User: The target is a rhodanese domain-containing protein from Imtechella halotolerans, possibly just one domain of it: MKLRVLNFFSMKNNEWLLVIFLLITGVLYSQSNVKTISITEYKMSKGRKYPLIDLRTAQEYEEGHLKRSNNIDFTYSGFALMFVDFKKTTPMYLYCRTGNKSAKAAAILDSLGFKKIINLDGGVERWKEAGLPLVRD

The starting binder is a nanobody: QVQLVESGGGLVQPGGSLRLSCAASGSISSFKVVGWYRQAPGEQRESVASMDSADITEYADSVKGRFTISRDNAKNTVALQMNSLKPEDTAVYYCHAVRRIRGRFYHYWGQGTQVTVSS

The predicted pose of the binder on its target:
């Protein structure tokens, strides 16, 4: 005859595990100032008001970039130094080639106190794939 | 308008030292960041060292403890002291500077100076 101990432990264990899981996930997801949207949703008129940062190398930038973007190479040893004089409450838009470096850069800027960071997923590759224009200014 | 000219490259044995210098045609105190990049044959250009207007420095991990960036605002020069040189430090070294004017970044590059570390 097997005891019904499993029912008693199952209720307590499941309730505690769910509570612990919710607490852990709540802590992990609290406080993100990063929003991710597809780069194809970016309105180029935003560049007149808010910084648009191209995180690619100088060579990639010179070959073509989004209008009104500023080049700050993510692999630059002074990457964080480039941001010290930006107003941290102003929205900032980031992109790279595919979106991976810009997600990492967004996390760094969040930790530096920036309050509204928009990561443009898919990067220049998705922008070009959608037939959207580049400049070489 | 801004010109950067590197000097001090050359051939050196492993374990040796070189000091690179970069002369700027404009005031280096007005640059947001100054620094050095390098490019080995067949490789992408990589950042080596940087310094902001408040003398805060950053280095690539591969050169930390061996390389030192400095500047002299009166002479309008940026220098890179390279100690304990290794064959993998062989590259063309480029001076680099950034200005920010009305929110826009302007990047300036030198022509490069060759550093060769070989027995």
């Amino acid at each position: 005859m097997k005891l019904r101990v499993l029912n008693f432990f199952s209720m307590k264990n499941n309730e505690w595990l769910l509570v612990i899981f919710l607490l852990i996930t709540g802590v992990l997801y609290s406080q993100s100032n990063v929003k991710t949207i597809s780069i194809t949703e970016y309105k180029m008129s935003k560049g007149r008001k808010y910084p648009l940062i191209d995180l690619r190398t100088a060579q990639e930038y010179e070959e073509g970039h989004l209008k009104r973007s500023n080049n700050i190479d993510f692999t630059y040893s002074g990457f964080a130094l480039m941001f010290v004089d930006f107003k941290k409450t102003t929205p900032m838009y980031l992109y790279c080639r595919t979106g991976n470096k810009s997600a990492k850069a967004a996390a760094i800027l969040d930790s530096l106190g920036f309050k509204k960071i928009i990561n443009l997923d898919g990067g220049v590759e998705r922008w070009k794939e959608a037939g959207l224009p580049l400049v070489r200014d | 308008q801004v010109q950067l000219v590197e000097s001090g490259g050359g051939l050196v044995q492993p374990g040796g030292s070189l000091r690179l210098s970069c002369a700027a045609s404009g005031s280096i105190s007005s640059f947001k960041v100054v620094g050095w990049y390098r490019q080995a044959p067949g490789e992408q250009r990589e950042s080596v060292a940087s310094m902001d207007s408040a003398d805060i420095t950053e280095y690539a991990d591969s050169v930390k403890g061996r390389f030192t960036i400095s500047r002299d605002n009166a002479k309008n020069t940026v220098a890179l002291q390279m100690n304990s040189l290794k064959p993998e430090d062989t590259a063309v070294y480029y001076c680099h500077a950034v200005r920010r004017i009305r929110g826009r970044f302007y990047h300036y590059w030198g022509q490069g100076t060759q550093v060769t570390v070989s027995s």

Where do they meet?

Reply: The site on the target takes in a strand from Asn70 to Ile72, a loop from Thr75 to Gly78, helical Leu81, Met82 and Val84, and then Asp85 and Phe86. Ala58, Glu62 and Asp137 also belong to it. The nanobody approaches with all three CDRs and part of its framework. Numbering runs sequentially along each chain, without an antibody scheme. Every structure and every effect on binding described here comes from computation, not measurement.

User: What does F105A do in the nanobody's CDR3?

Reply: It gives a far poorer predicted binder. Phe105 lies against the target's Asn70, Ile72, Met82 and Phe86, and its backbone hydrogen-bonds to Asn70. With alanine, no reliable binding arrangement emerges, which suggests that the ring anchors the loop in this largely hydrophobic patch. The starting design remains the parent, the best so far and the basis for the next step.

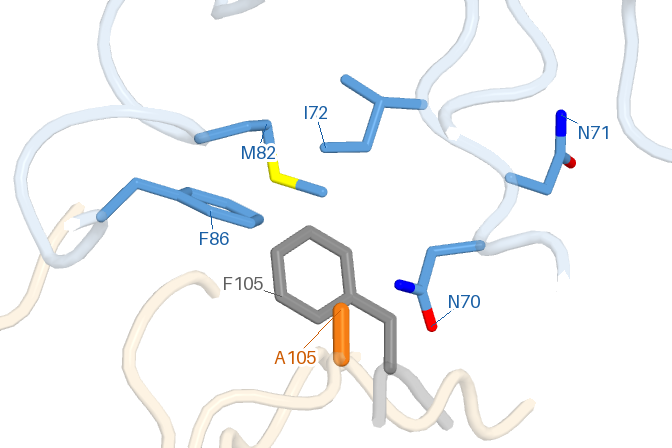
F105A is shown with target Asn70, Ile72, Met82 and Phe86, the old side chain in gray, the new one in orange and target residues in blue. Only one of the repeated predictions is pictured each time, with dashes for its possible hydrogen bonds; some don't hold up in repeat predictions, and the text doesn't count them.

User: And K32Y, in CDR1?

Reply: It is predicted to be harmless but no improvement, so the parent stays. Lys32 touches the target's Met82, hydrogen-bonds to its backbone and forms a salt bridge with Asp85. Tyrosine keeps the Met82 interactions and rests against Asp85 without pairing charges. The binder's Arg100 also loses its bridge to Asp85, so charge pairing there appears dispensable.

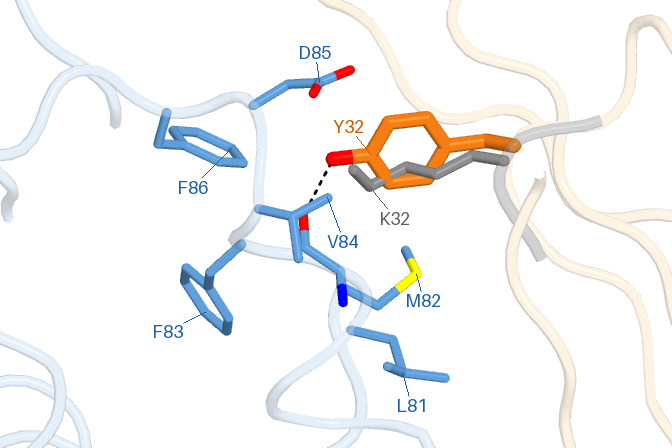
K32Y is shown beside the target stretch from Leu81 to Phe86.

User: What about R100A, in CDR3?

Reply: That is a predicted gain, and it becomes the parent. Arg100 pairs with the target's Asp85 and touches Phe86, whereas alanine makes no lasting contact. The contacts alone don't explain the gain. Perhaps ordering a flexible arginine and stripping away its water costs more than the bridge returns, with the binder's Lys32 already serving Asp85.

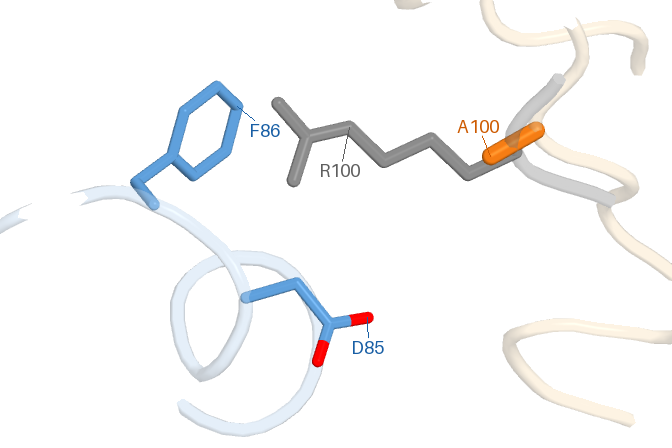
R100A is shown with target Asp85 and Phe86.

User: How does D52V fare in CDR2?

Reply: The calculation strongly disfavors it. Aspartate and valine both touch the target's Leu81, while elsewhere the binder's His96 loses contact with Tyr76. Valine looks like a natural partner for leucine, but the aspartate may have another job, such as shaping CDR2.

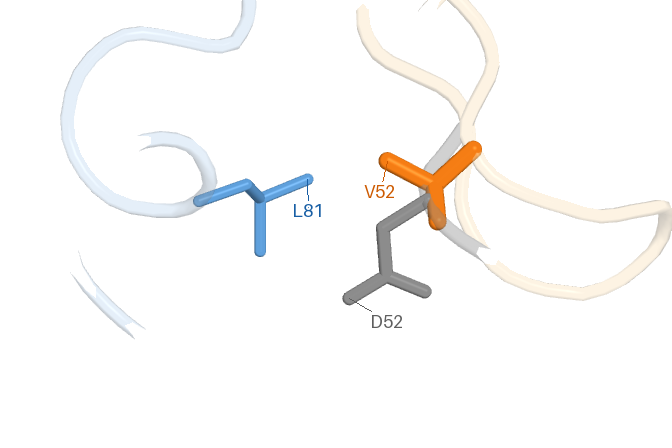
D52V is shown with target Leu81.

User: And A54R, in the same loop?

Reply: It is expected to help and is carried forward alongside Ala100. Ala54 has no steady contact with the target, and arginine only grazes Leu81 and Val84. So light a touch explains little, though a positive charge may suit the neighborhood of the target's Asp85.

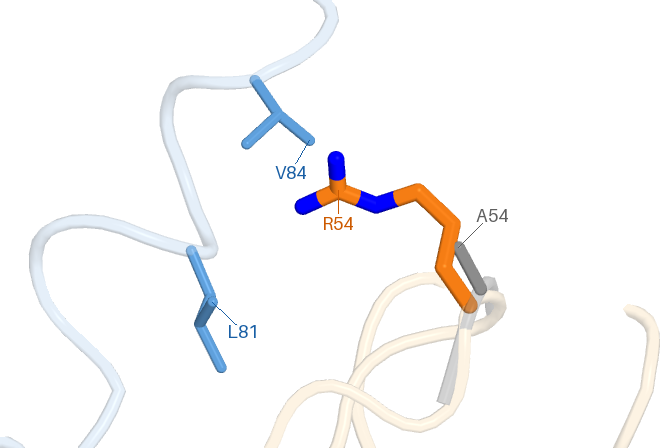
A54R is shown with target Leu81 and Val84.

User: What happens with D52W?

Reply: The result is a large predicted loss. Tryptophan keeps the aspartate's contact with the target's Leu81 and reaches Val84 as well. As with valine, offering more hydrophobic surface apparently cannot replace what Asp52 supplies.

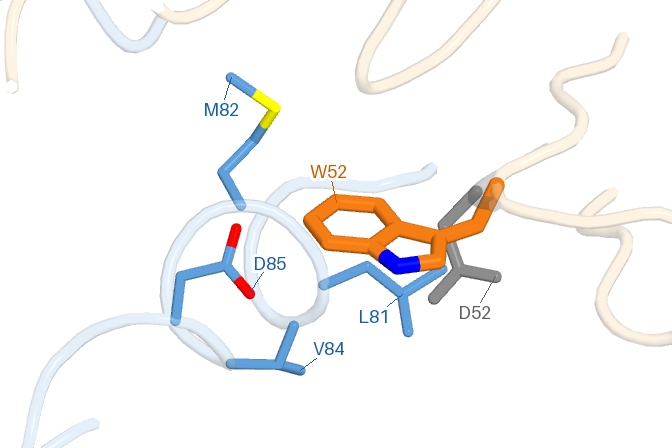
D52W is shown with target Leu81, Met82, Val84 and Asp85.

User: What does G103L do in CDR3?

Reply: It is predicted to be harmful. Leucine preserves glycine's backbone hydrogen bond to the target's Asn70 and adds contacts with Lys49, Tyr50 and Pro51. However, the binder's neighboring Arg104 loses its salt bridge to the target's Asp137. Glycine may permit a loop shape that leucine disturbs.

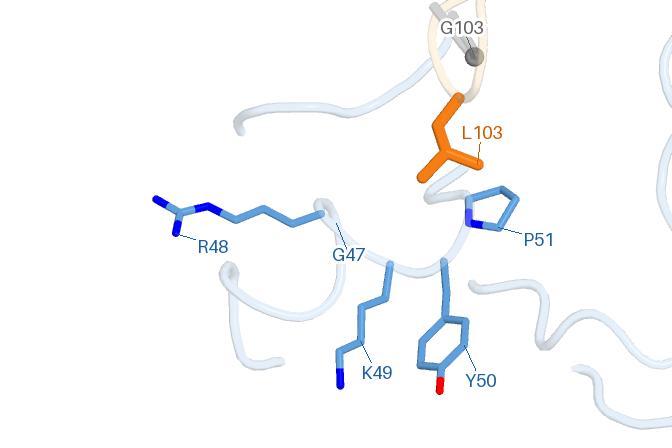
G103L is shown beside the target stretch from Gly47 to Pro51.

User: How about K32N?

Reply: This is a much poorer predicted binder. Asparagine still touches the target's Met82 but loses the hydrogen bond to its backbone and the bridge to Asp85. The pose shifts too: the binder's Phe105 picks up target Ile53 and Phe83, while its Glu58 leaves target Gly78 and its Arg104 parts from target Asp137. Since uncharged tyrosine is tolerated, the likely problem is that asparagine is too short to reach the Met82 backbone.

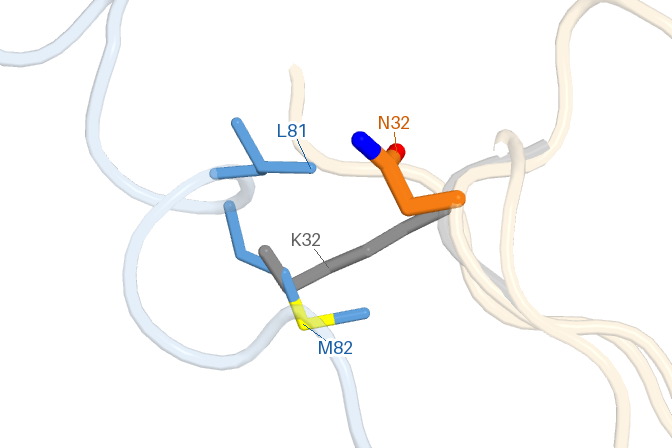
K32N is shown with target Leu81 and Met82, the old binder overlaid on the new pose.

User: And S50Q, in CDR2?

Reply: It is expected to hurt badly. Ser50 sits against the target's Tyr76 and hydrogen-bonds to Ser77 and the backbone of Gly78. Glutamine keeps the Tyr76 contact and the Ser77 bond, but merely touches Gly78. The binder's Ser47 also loses some close contact with target Ser77. The longer side chain probably fits poorly against this loop.

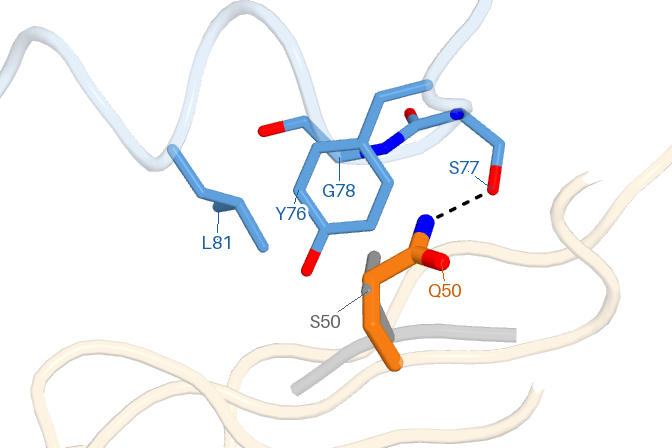
S50Q is shown with target Tyr76, Ser77, Gly78 and Leu81.

User: What comes of R54W?

Reply: A large predicted loss. Arginine's light touch on the target's Leu81 and Val84 disappears, and tryptophan finds no steady contact of its own. That hardly accounts for the size of the loss, but bulk alone is evidently not what the calculation likes about arginine.

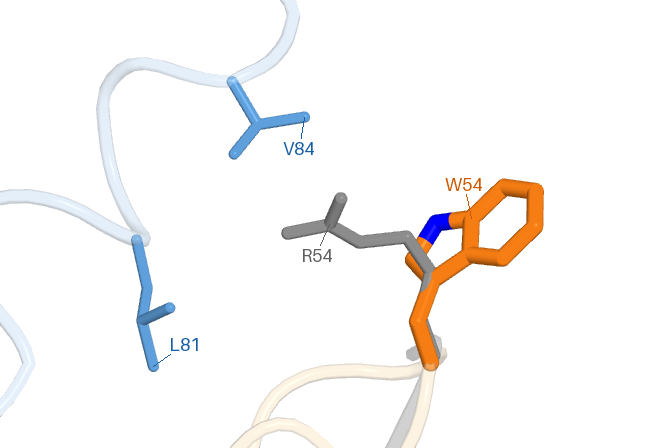
R54W is shown with target Leu81 and Val84.

User: How does F105Y compare with the parent?

Reply: It is disfavored by the calculation. Tyrosine retains phenylalanine's contacts with the target's Asn70, Ile72, Met82 and Phe86, along with the backbone bond to Asn70. It adds a hydrogen bond to the Met82 backbone, but the binder's Lys32 loses its own bond there. The hydroxyl seems to displace an existing partner while bringing polarity into a greasy patch.

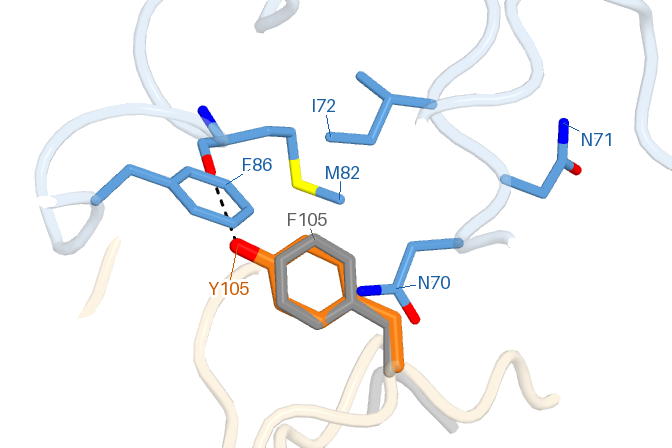
F105Y is shown with target Asn70, Ile72, Met82 and Phe86.

User: What about S50N?

Reply: It is predicted to be very harmful. Like serine, asparagine touches the target's Tyr76 and bonds to Ser77, but the hydrogen bond to the Gly78 backbone is gone. Both amides lose that bond, suggesting that serine's small hydroxyl has the right geometry for it.

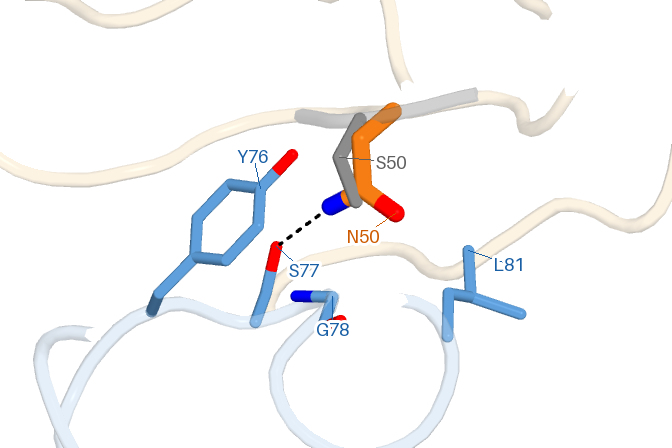
S50N is shown with target Tyr76, Ser77, Gly78 and Leu81.

User: And R54D?

Reply: Aspartate makes a poorer predicted binder. It gives up arginine's glancing contact with the target's Leu81 and Val84 and forms nothing lasting. Arginine thus outperforms alanine, tryptophan and aspartate here. That fits a preference for positive charge, though charge cannot explain why tryptophan fares worst.

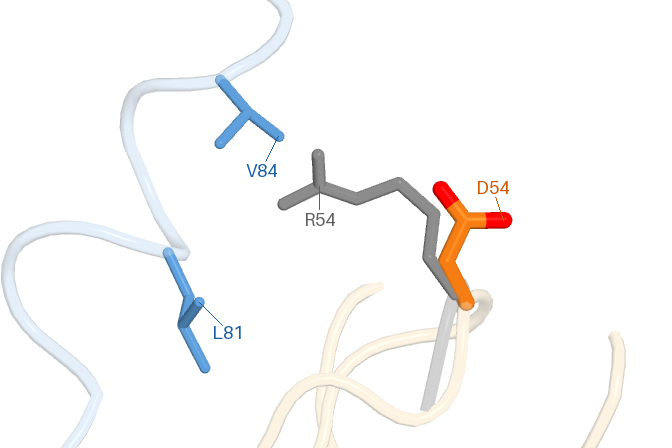
R54D is shown with target Leu81 and Val84.

User: What does E58L do in the nanobody's CDR2?

Reply: It is expected to hurt. Leucine touches the same target residues as glutamate, namely Ser77, Gly78 and Leu81, so the contacts offer no explanation. A polar side chain may simply be more at home beside a serine and exposed loop backbone.

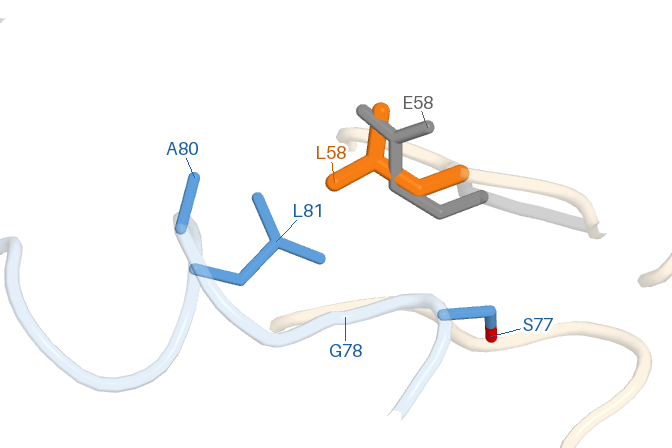
E58L is shown with target Ser77, Gly78, Ala80 and Leu81.

User: How does D52N turn out?

Reply: It is strongly disfavored by the calculation. Asparagine has nearly the shape of aspartate and still touches the target's Leu81. With valine and tryptophan also large predicted losses, the carboxylate itself seems to matter, perhaps within the nanobody, since it shows no charged partner on the target.

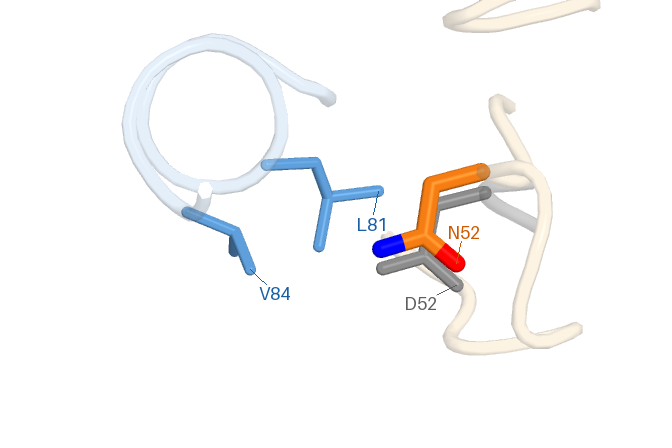
D52N is shown with target Leu81 and Val84.

User: What about V33M, in CDR1?

Reply: It gives a better predicted binder and joins Arg54 and Ala100 in the parent. Valine touches the target's Tyr76 and Met82, and methionine extends this to Leu81. The binder's framework Trp109 also gains contact with the target's Ala58. A longer, flexible nonpolar side chain plausibly fills the space among Tyr76, Leu81 and Met82 more completely.

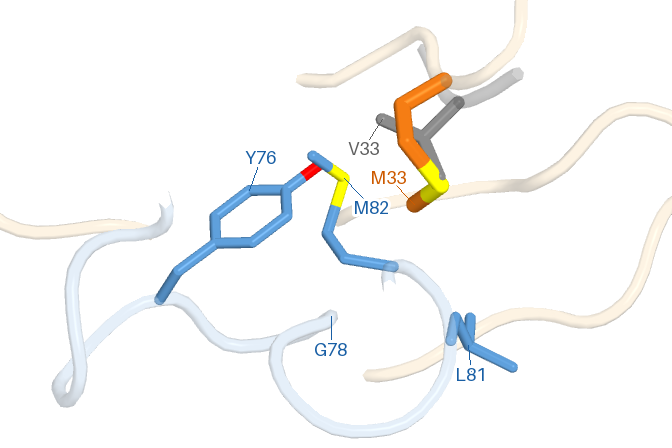
V33M is shown with target Tyr76, Gly78, Leu81 and Met82.

User: And I56L, in CDR2?

Reply: The calculation is essentially indifferent, so Ile56 stays. Either side chain rests against the target's Leu81, and with leucine the binder's Arg54 settles more firmly against target Val84, to no clear benefit. This spot seems to accept either branching pattern.

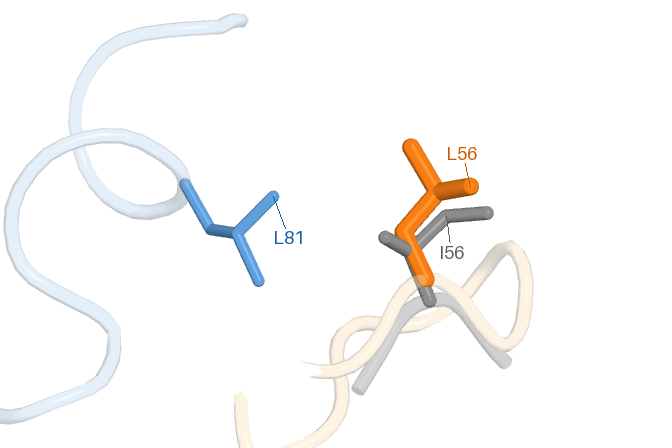
I56L is shown with target Leu81.

User: What does Y59T do, further along CDR2?

Reply: It is predicted to be neutral and is not kept. Tyrosine and threonine both only brush the target's Ser77, so the ring probably contributes little to the interface.

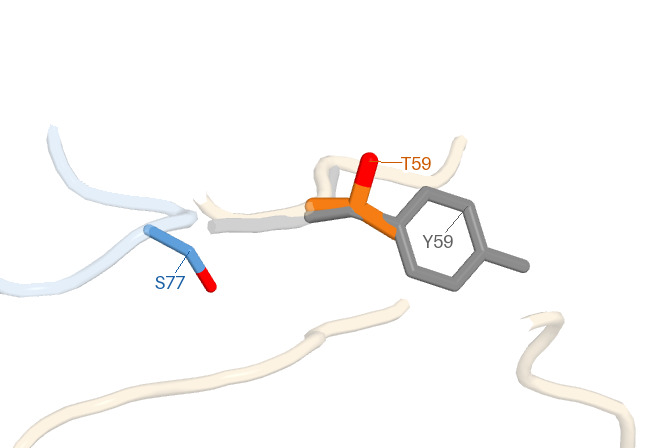
Y59T is shown with target Ser77.

User: Which design comes out best overall?

Reply: The one carrying V33M/A54R/R100A, a far better predicted binder than the start, with a confidently modelled interface. Its sequence is: QVQLVESGGGLVQPGGSLRLSCAASGSISSFKMVGWYRQAPGEQRESVASMDSRDITEYADSVKGRFTISRDNAKNTVALQMNSLKPEDTAVYYCHAVRAIRGRFYHYWGQGTQVTVSS

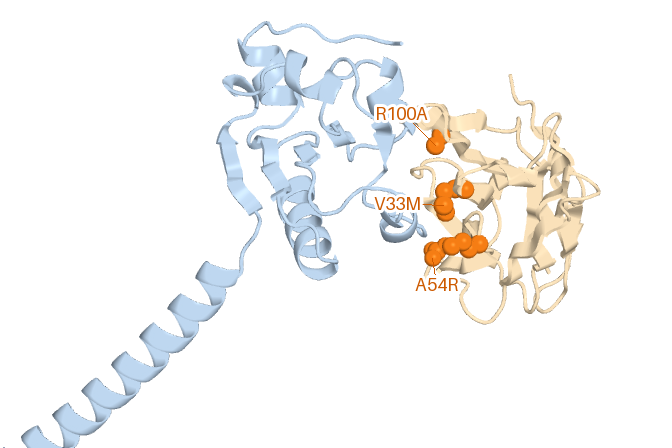
The whole final complex is shown with the target in pale blue, the binder in pale orange and the side chains that differ from the start as orange spheres.

User: So what does this target want from a binder?

Reply: The predictions favor nonpolar side chains fitted to its hydrophobic surface. That means phenylalanine at binder position 105 against target Ile72, Met82 and Phe86, methionine at 33 among target Tyr76, Leu81 and Met82, and isoleucine or leucine at 56 beside target Leu81. The binder's Tyr37, Ser47, His96 and Val98 also line this surface, though no step tests them.

Around that core, they favor well-placed hydrogen bonds to the target's backbone: a small serine at binder position 50 for Gly78, and a side chain at 32 long enough to reach Met82, such as lysine or tyrosine. They also prefer the binder's Asp52, Glu58 and Gly103 left alone, with arginine at 54 and alanine rather than arginine at 100.

The changes they disfavor are shrinking the binder's Phe105 or adding a hydroxyl to it, putting amides at 32, 50 or 52, placing tryptophan or aspartate at 54, and introducing hydrophobic side chains at 52, 58 or 103. Extra contact is no guarantee of a predicted gain, and a salt bridge to the target's Asp85 is not always worth keeping.